# Designing an antibody Fv against a Capnocytophaga antitoxin

The target is a Capnocytophaga ribbon-helix-helix antitoxin protein: MKKIRIVYELKKQIAKEMSVTTQTVEMALAYVYNSEVQQNIRQRAKELLQQEADKVQVDLKTNSNN

The starting Fv, numbered sequentially along each chain: VH: QVQLVQSGAEVKKPGSSVKVSCKASGGTFGSAQISWVRQAPGQGLEWMGWIIPAAGSTNYAQKFQGRVIITADESSNTAYMELNSLKSEDTAVYYCAKVSMKYVDTPGGTTLVLSTIWGQGTMVTVSS VL: DIVLTQTPLSLPVSLGDQASISCRSSQSLLYGVGNNYLHWYLQKPGQSPKLLIYKASNRASGVPDRFSGSGSGTDFTLKISRVEAEDLGVYFCSQFYFFGSETFGAGTKLELK

Co-folded model of the target and the binder:
């Protein structure tokens, strides 16, 4: 089954932003429904995951006498 | 019904900053998006960014990235737009708008209903 | 970036005329199945903009039924079946998808000839 994996804190953020329940968010992330609200939830999840990816630092160059 | 009341007109010098307020009267922001749009004299509308106060989320137009800061104080039902490093081309009326998006069940399915309420506008004049 | 092109920029009318305003988008505004995120605003002289039509064809609350919107994808039209004096002002189309950026057309001034 297709499922968007995202941490609970970001699920709660989407629920607040869209004024929906976290259950509604989880149903959208599991592709259970495809109404306008469900599509918008998945679009927001995609944007938040991209933002999280952009925060990733592969090289920890914050030098402290390594 | 909720009304948005903005702070008064301002005259600023180039290089300075301005902070415009937008207060909800007769209600709250709720879960709505507060959008900032400006209009130079005789010109069209230009979107600057938005905040969703309930979630703390923001989005800024690329043109204003790095110069605009949009914030909100839910306890006072007030949103703010701060524009830094002002130039003469920043002379405009600045509007806030409350954008409400609600999903409504209908016989044809769930659909999005959008509504907006606009503030009265705040004239900011940038001149030496 | 999405560019909205409105035509005409000025539309002189007599009261009672039918009016038609076009908005063309550089990119499709169709999202999912049947949802076009194109909106219309009216700014009357000395006033803030007010929403008339959202998602291409839906009238906002309190908007008279003489206003109608149509179109899909990249081509959209606002029609006024019989222009009244309170309809005069500048009409803007806008694209706005939930959580995205917003773009406005340049505006169409509806004015008495």
């Amino acid at each position: 089954m297709k499922k968007i994996r995202i941490v609970y804190e970001l699920k709660k953020q989407i629920a607040k932003e869209m004024s929906v329940t976290t259950q509604t968010v989880e149903m959208a992330l599991a592709y259970v429904y495809n109404s306008e609200v469900q599509q918008n939830i998945r679009q927001r999840a995609k944007e938040l995951l991209q933002q999280e990816a952009d925060k990733v630092q592969v090289d920890l160059k914050t030098n402290s006498n390594n | 019904q909720v009304q948005l009341v903005q702070s008064g007109a301002e005259v600023k010098k180039p290089g300075s900053s301005v902070k415009v307020s937008c207060k909800a009267s007769g209600g709250t922001f709720g879960s709505a998006q507060i959008s900032w749009v400006r209009q130079a004299p005789g010109q069209g509308l230009e979107w600057m960014g938005w905040i969703i106060p309930a979630a703390g989320s923001t989005n800024y137009a690329q043109k204003f990235q790095g110069r605009v800061i949009i914030t909100a104080d839910e306890s006072s039902n007030t949103a703010y737009m701060e524009l830094n490093s002002l130039k003469s081309e920043d002379t405009a009326v600045y509007y806030c708008a409350k954008v409400s998006m609600k999903y409504v069940d209908t016989p044809g399915g769930t659909t999005l209903v959008l509504s907006t309420i606009w503030g009265q506008g705040t004239m900011v004049t940038v001149s030496s | 970036d999405i560019v909205l092109t409105q035509t005409p920029l000025s539309l002189p009318v007599s009261l009672g005329d039918q009016a038609s305003i076009s908005c063309r988008s550089s990119q499709s505004l169709l999202y999912g199945v049947g949802n076009n995120y194109l909106h219309w605003y009216l700014q009357k002289p000395g006033q803030s903009p007010k929403l008339l039509i959202y998602k291409a064809s839906n009238r906002a609350s309190g908007v008279p039924d003489r206003f109608s919107g149509s179109g899909s994808g990249t081509d959209f039209t606002l029609k006024i079946s019989r222009v009244e004096a309170e309809d005069l002002g500048v009409y803007f189309c806008s694209q706005f998808y939930f959580f995205g950026s917003e773009t406005f057309g340049a505006g169409t001034k509806l004015e008495l000839k």

All structures and binding effects here are computed by a model rather than measured.

## Heavy CDR3 and the target's E36 helix

Heavy L112 hydrogen-bonds through its backbone to target E36. Is predicted binding up, down or flat after L112I? Up, so this candidate becomes the template, the design that further mutations build on. Isoleucine keeps the bond and packs against target E36, V37 and N40, its branched shape probably fitting the helix better. Heavy Y103 also trades a bond to target N40 for one to the M18 backbone.

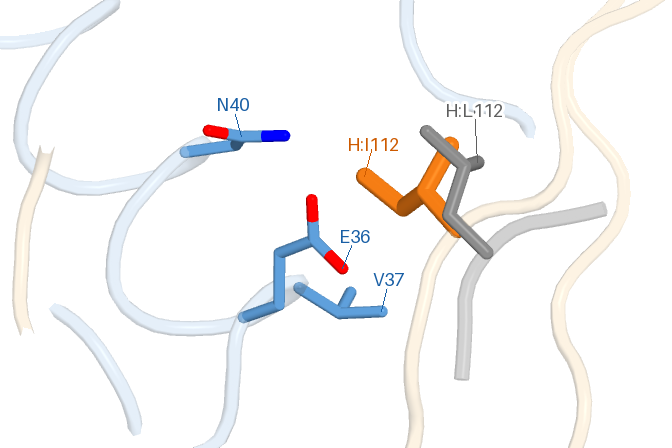
Heavy L112I beside target E36, V37 and N40, with the old side chain gray, the new one orange and the target blue. Dashes in these pictures mark polar contacts in a single prediction; the text counts only contacts that most of the models share.

Heavy T110 rests on target V37 and bonds backbone to backbone with E36. How does T110S look for predicted binding? Poor; it deteriorates. Both contacts survive, but light Y37 loses a hydrogen bond to target N40, an indirect change with no evident cause.

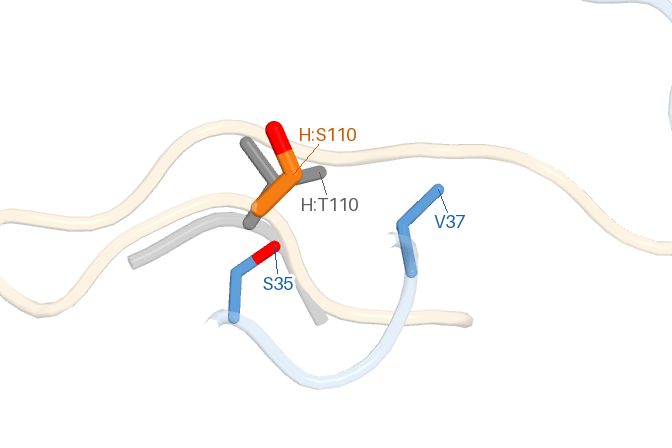
Heavy T110S with target S35 and V37.

Heavy T111 and I112 bond to target E36, light Y97 contacts target N40 and Q43, and light F99 lies against target E17, M18 and R44. In which direction do heavy T111R and I112H with light Y97Q and F99Q push predicted binding? Sharply downward. No reliable pose emerges. Crowding and lost aromatic packing are plausible causes, but the mutations cannot be separated.

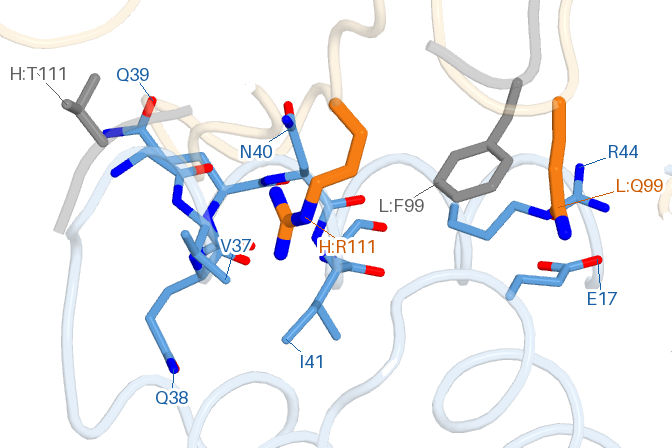
Light F99Q and heavy T111R laid onto the template's pose, near target E17, E36 to R42, and R44.

## Contacts from both chains

Heavy S57 bonds to target Q13 and E17, while heavy T110, heavy I112 and light Y97 line the E36 helix. What impact do heavy S57T, T110S and I112L with light Y97R have on predicted binding strength? It is essentially unaffected, and the template stays. T57 keeps only the E17 bond, L112 gives up its packing, and R97 touches only Q43. Gains and losses may cancel.

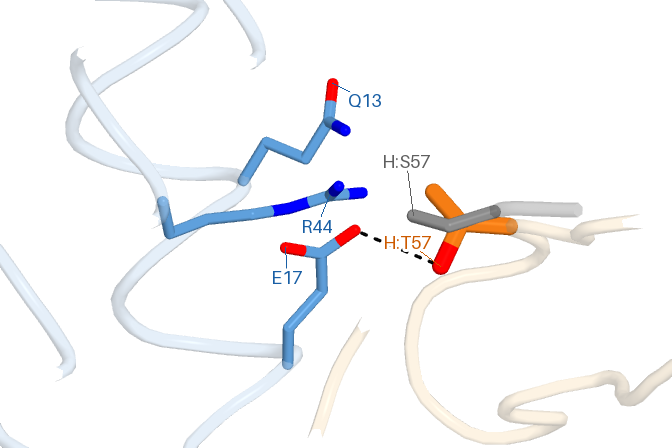
Heavy S57T with target Q13, E17 and R44.

Light Y97 bonds to target N40 and packs against N40 and Q43. Up, down or flat: predicted binding after Y97F? Flat, so tyrosine stays. Phenylalanine preserves the packing without the bond, suggesting that the hydroxyl contributes little.

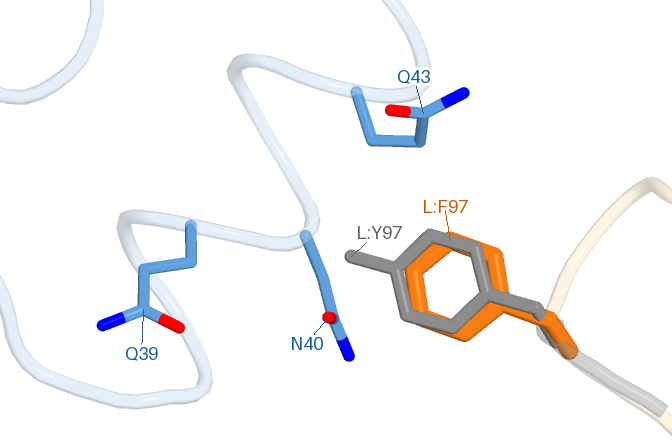
Light Y97F with target Q39, N40 and Q43.

Light Y37 hydrogen-bonds to target E36 and N40. How does Y37W look? Poor; modelled binding weakens. Tryptophan only grazes E36, and heavy T110 loses its backbone bond there. The larger ring apparently cannot stand in for a well-placed hydroxyl.

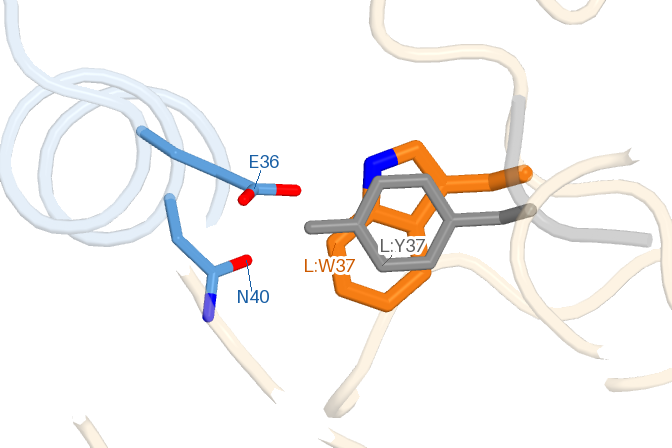
Light Y37W with target E36 and N40.

Heavy T110 and I112 pack on target V37, while light Y37 and Y97 bond to target N40. Which way do heavy T110S and I112Y with light Y37A and Y97R push predicted binding? Downward. Y112 loses the V37 and N40 packing, A37 makes no lasting contact, and R97 hardly reaches the target. The loss may be shared among them.

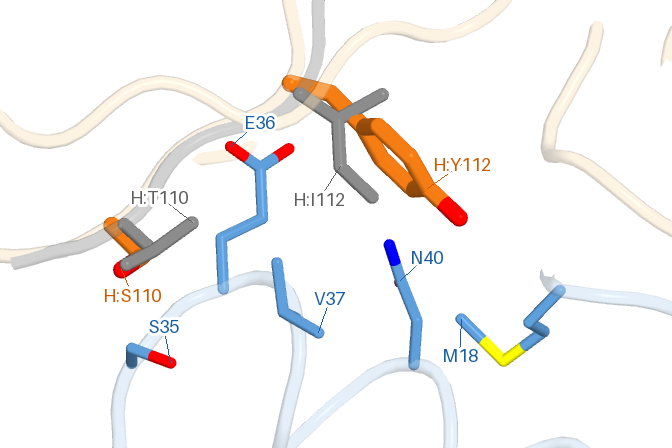
Heavy I112Y and T110S with target M18, S35, E36, V37 and N40.

Light Y97 still lies against target N40 and Q43. What is the impact of Y97R alone? Predicted binding strength increases, and this candidate becomes the template. Arginine bonds to N40 and packs on Q43, although heavy I112 loses its N40 contact. A long, positive side chain may suit a helix that also carries E47, though no salt bridge appears in this structure.

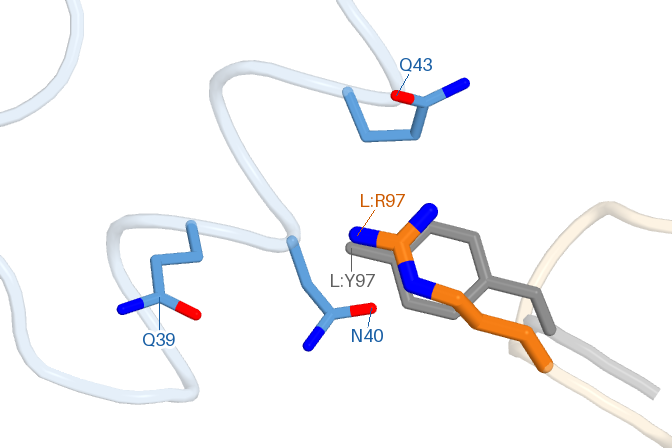
Light Y97R with target Q39, N40 and Q43.

## Around target E36 and V37

Heavy T110 retains its contacts with target E36 and V37. With light R97 in place, is predicted binding up, down or flat after T110S? Down. Serine holds the backbone bond but loses the V37 packing, so threonine's methyl group may help in this setting.

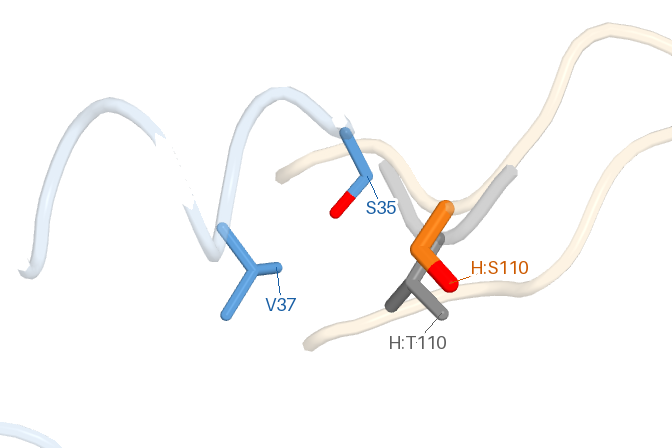
Heavy T110S with target S35 and V37.

Heavy I52 touches target E17, heavy Y103 bonds to the target M18 backbone, heavy T110 bonds to target E36, and light K55 forms a salt bridge with E36. How do heavy I52F, Y103F and T110H with light K55L look? Poor; computed binding deteriorates. F52 still touches E17, but both bonds and the salt bridge vanish. New E36 bonds from light V33 and N35 apparently cannot compensate.

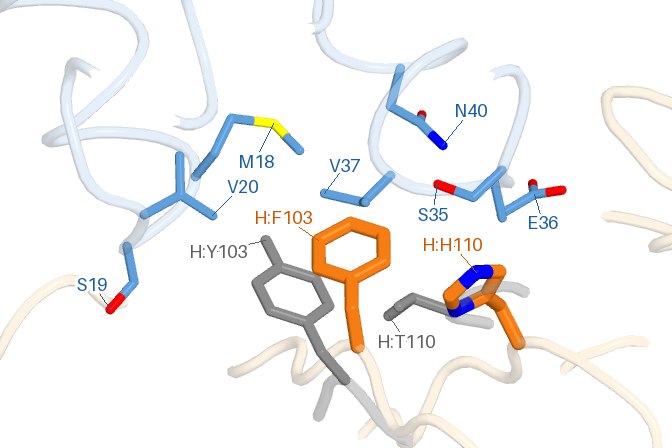
Heavy Y103F and T110H with target M18, S19, V20, S35, E36, V37 and N40.

Heavy I112 packs against target E36 and V37. In which direction does I112K push predicted binding? Steeply downward, leaving no dependable pose. Although nearby E36 is acidic, the position probably favors a compact hydrophobic group over a long, charged one.

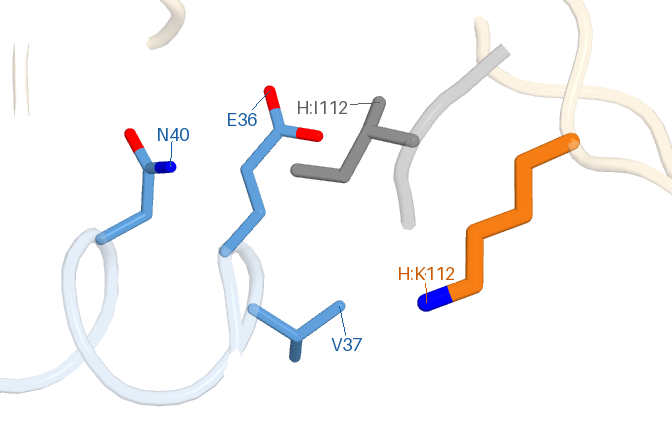
Heavy I112K laid onto the template's pose, beside target E36, V37 and N40.

Heavy A54 skims target K16, heavy T110 rests on target V37, light V33 brushes target Q39, and light E102 has no regular contact. What is the impact of heavy A54S and T110S with light V33S and E102Q? Predicted binding strength increases, and all four enter the template. S33 bonds to Q39 through both backbone and side chain, while the other three keep their predecessors' contacts. Heavy M101 now packs on target M18, and heavy I112 regains N40. The Q39 bonds are a plausible explanation, but no candidate isolates them.

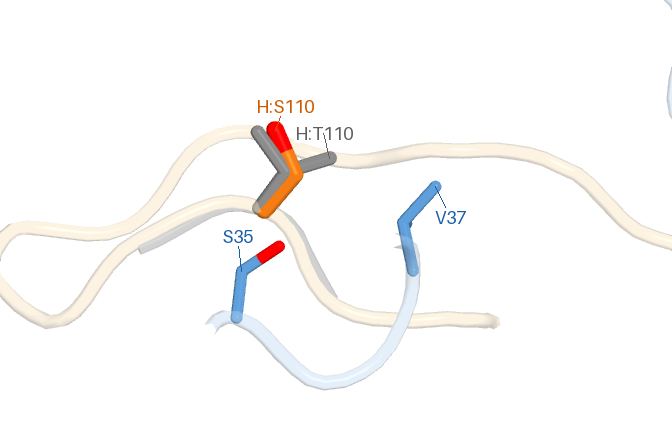
Heavy T110S with target S35 and V37.

Heavy S110 and I112 contact target E36 and V37, light G32 grazes target Q39, and light K55 pairs with E36. Up, down or flat after heavy S110T and I112K with light G32Q and K55N? Predicted binding is far down, with no trustworthy pose. I112K was very damaging alone and may suffice, though asparagine also removes the charge facing E36.

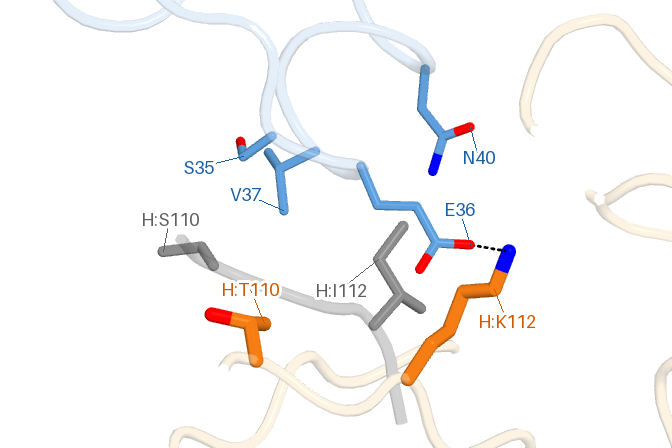
Heavy I112K and S110T with target S35, E36, V37 and N40.

## The light-chain loops

In the current template, light R97 packs on target Q43 and forms a salt bridge with E47. How does R97Y look? Poor; modelled binding declines. Tyrosine bonds to N40 and packs on N40 and Q43 but cannot make the salt bridge, supporting the idea that positive charge helps here.

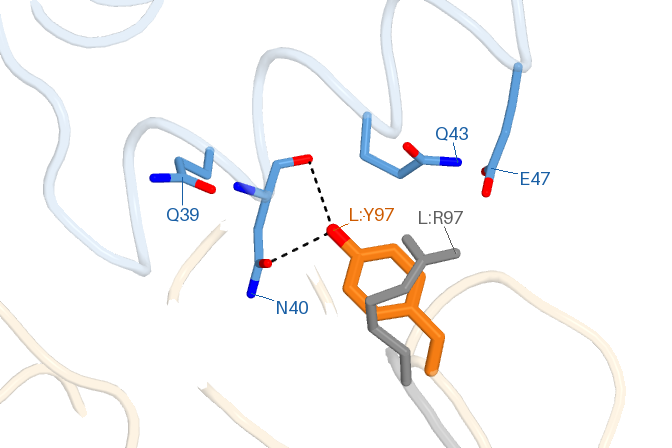
Light R97Y with target Q39, N40, Q43 and E47.

Light K55 packs against target E36 and pairs with its charge. Which way does K55F push predicted binding? Strongly downward. Phenylalanine makes no stable contact, and heavy M101 and Y103 lose contacts around target M18. Light N35 gains a bond to E36, but a neutral partner seems a poor substitute for lysine.

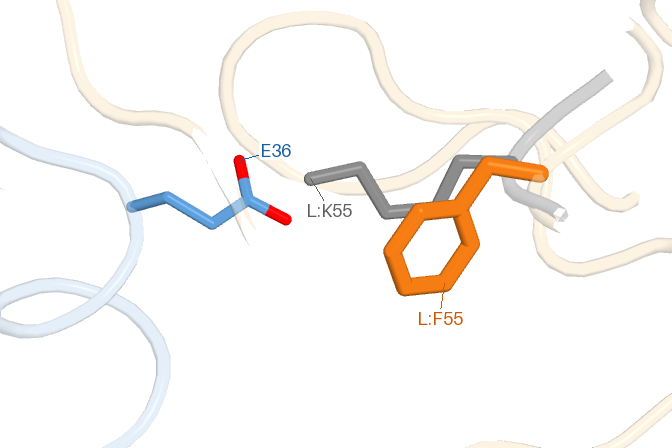
Light K55F with target E36.

Heavy S31 skims target K16, E17 and S19. Light Y31 contacts target Q39 and Q43, light F98 brushes target E17 and N40, and light F99 packs on target E17, M18 and R44. What impact does heavy S31R have together with light Y31R, F98N and F99W? Predicted binding strength decreases greatly. Heavy R31 packs on S19 and W99 trades E17 for N40, but light R31 and N98 are out of steady contact. Losing these contacts, the R97 salt bridge and the heavy S110 backbone bond probably adds up.

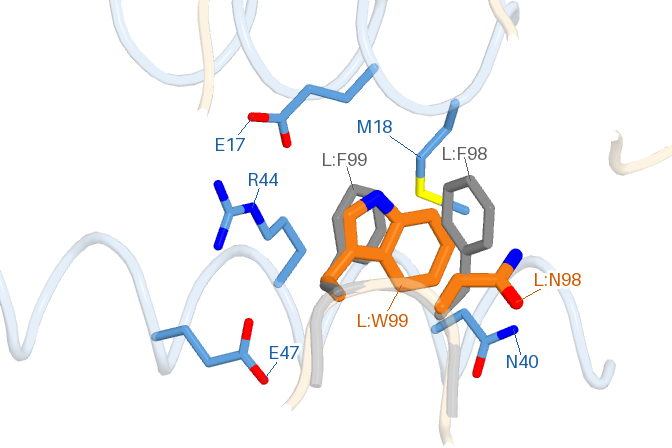
Light F99W and F98N with target E17, M18, N40, R44 and E47.

Light F98 only just reaches target E17 and N40. Is predicted binding up, down or flat after F98H alone? Down. Histidine packs on target M18, but heavy M101 loses that contact, and light R97 swaps its E47 salt bridge for an N40 bond. Phenylalanine may help by positioning its neighbors.

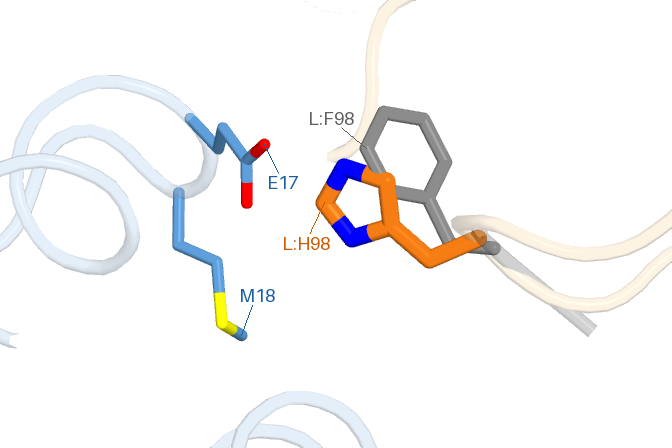
Light F98H with target E17 and M18.

## What the target favors

The best design carries heavy A54S, T110S and L112I with light V33S, Y97R and E102Q. It is predicted to bind far better than the starting Fv, with moderate confidence in its interface.

Its sequence: VH: QVQLVQSGAEVKKPGSSVKVSCKASGGTFGSAQISWVRQAPGQGLEWMGWIIPSAGSTNYAQKFQGRVIITADESSNTAYMELNSLKSEDTAVYYCAKVSMKYVDTPGGSTIVLSTIWGQGTMVTVSS VL: DIVLTQTPLSLPVSLGDQASISCRSSQSLLYGSGNNYLHWYLQKPGQSPKLLIYKASNRASGVPDRFSGSGSGTDFTLKISRVEAEDLGVYFCSQFRFFGSQTFGAGTKLELK

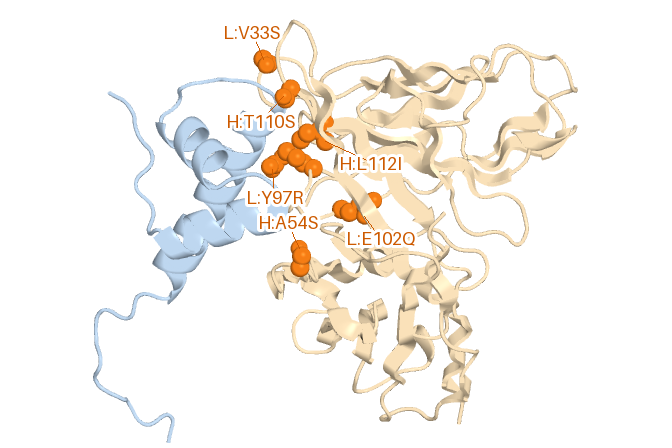
The final complex, with the target pale blue, the binder pale orange and the mutated side chains as orange spheres.

The predictions favor surrounding target E36 with polar partners: a positive charge at light 55, a tyrosine hydroxyl at light 37, and hydrogen bonds from heavy 110 to 112. Heavy 112 does best with isoleucine against target V37. Heavy 110 suits a small residue, with threonine beating serine whenever they are compared alone.

Along the same target helix, the predictions favor arginine at light 97 near Q43 and E47. Light Y31 and S33 supply bonds to Q43 and Q39, though neither was tested alone. Target M18 is covered by hydrophobic and aromatic side chains from heavy M101, heavy Y103 and light F99, while heavy S57 bonds to target Q13 and E17.

The modelled outcomes argue against lysine at heavy 112, uncharged residues at light 55, losing tyrosine at light 37, and polar replacements for light F98, even though that residue scarcely touches the target.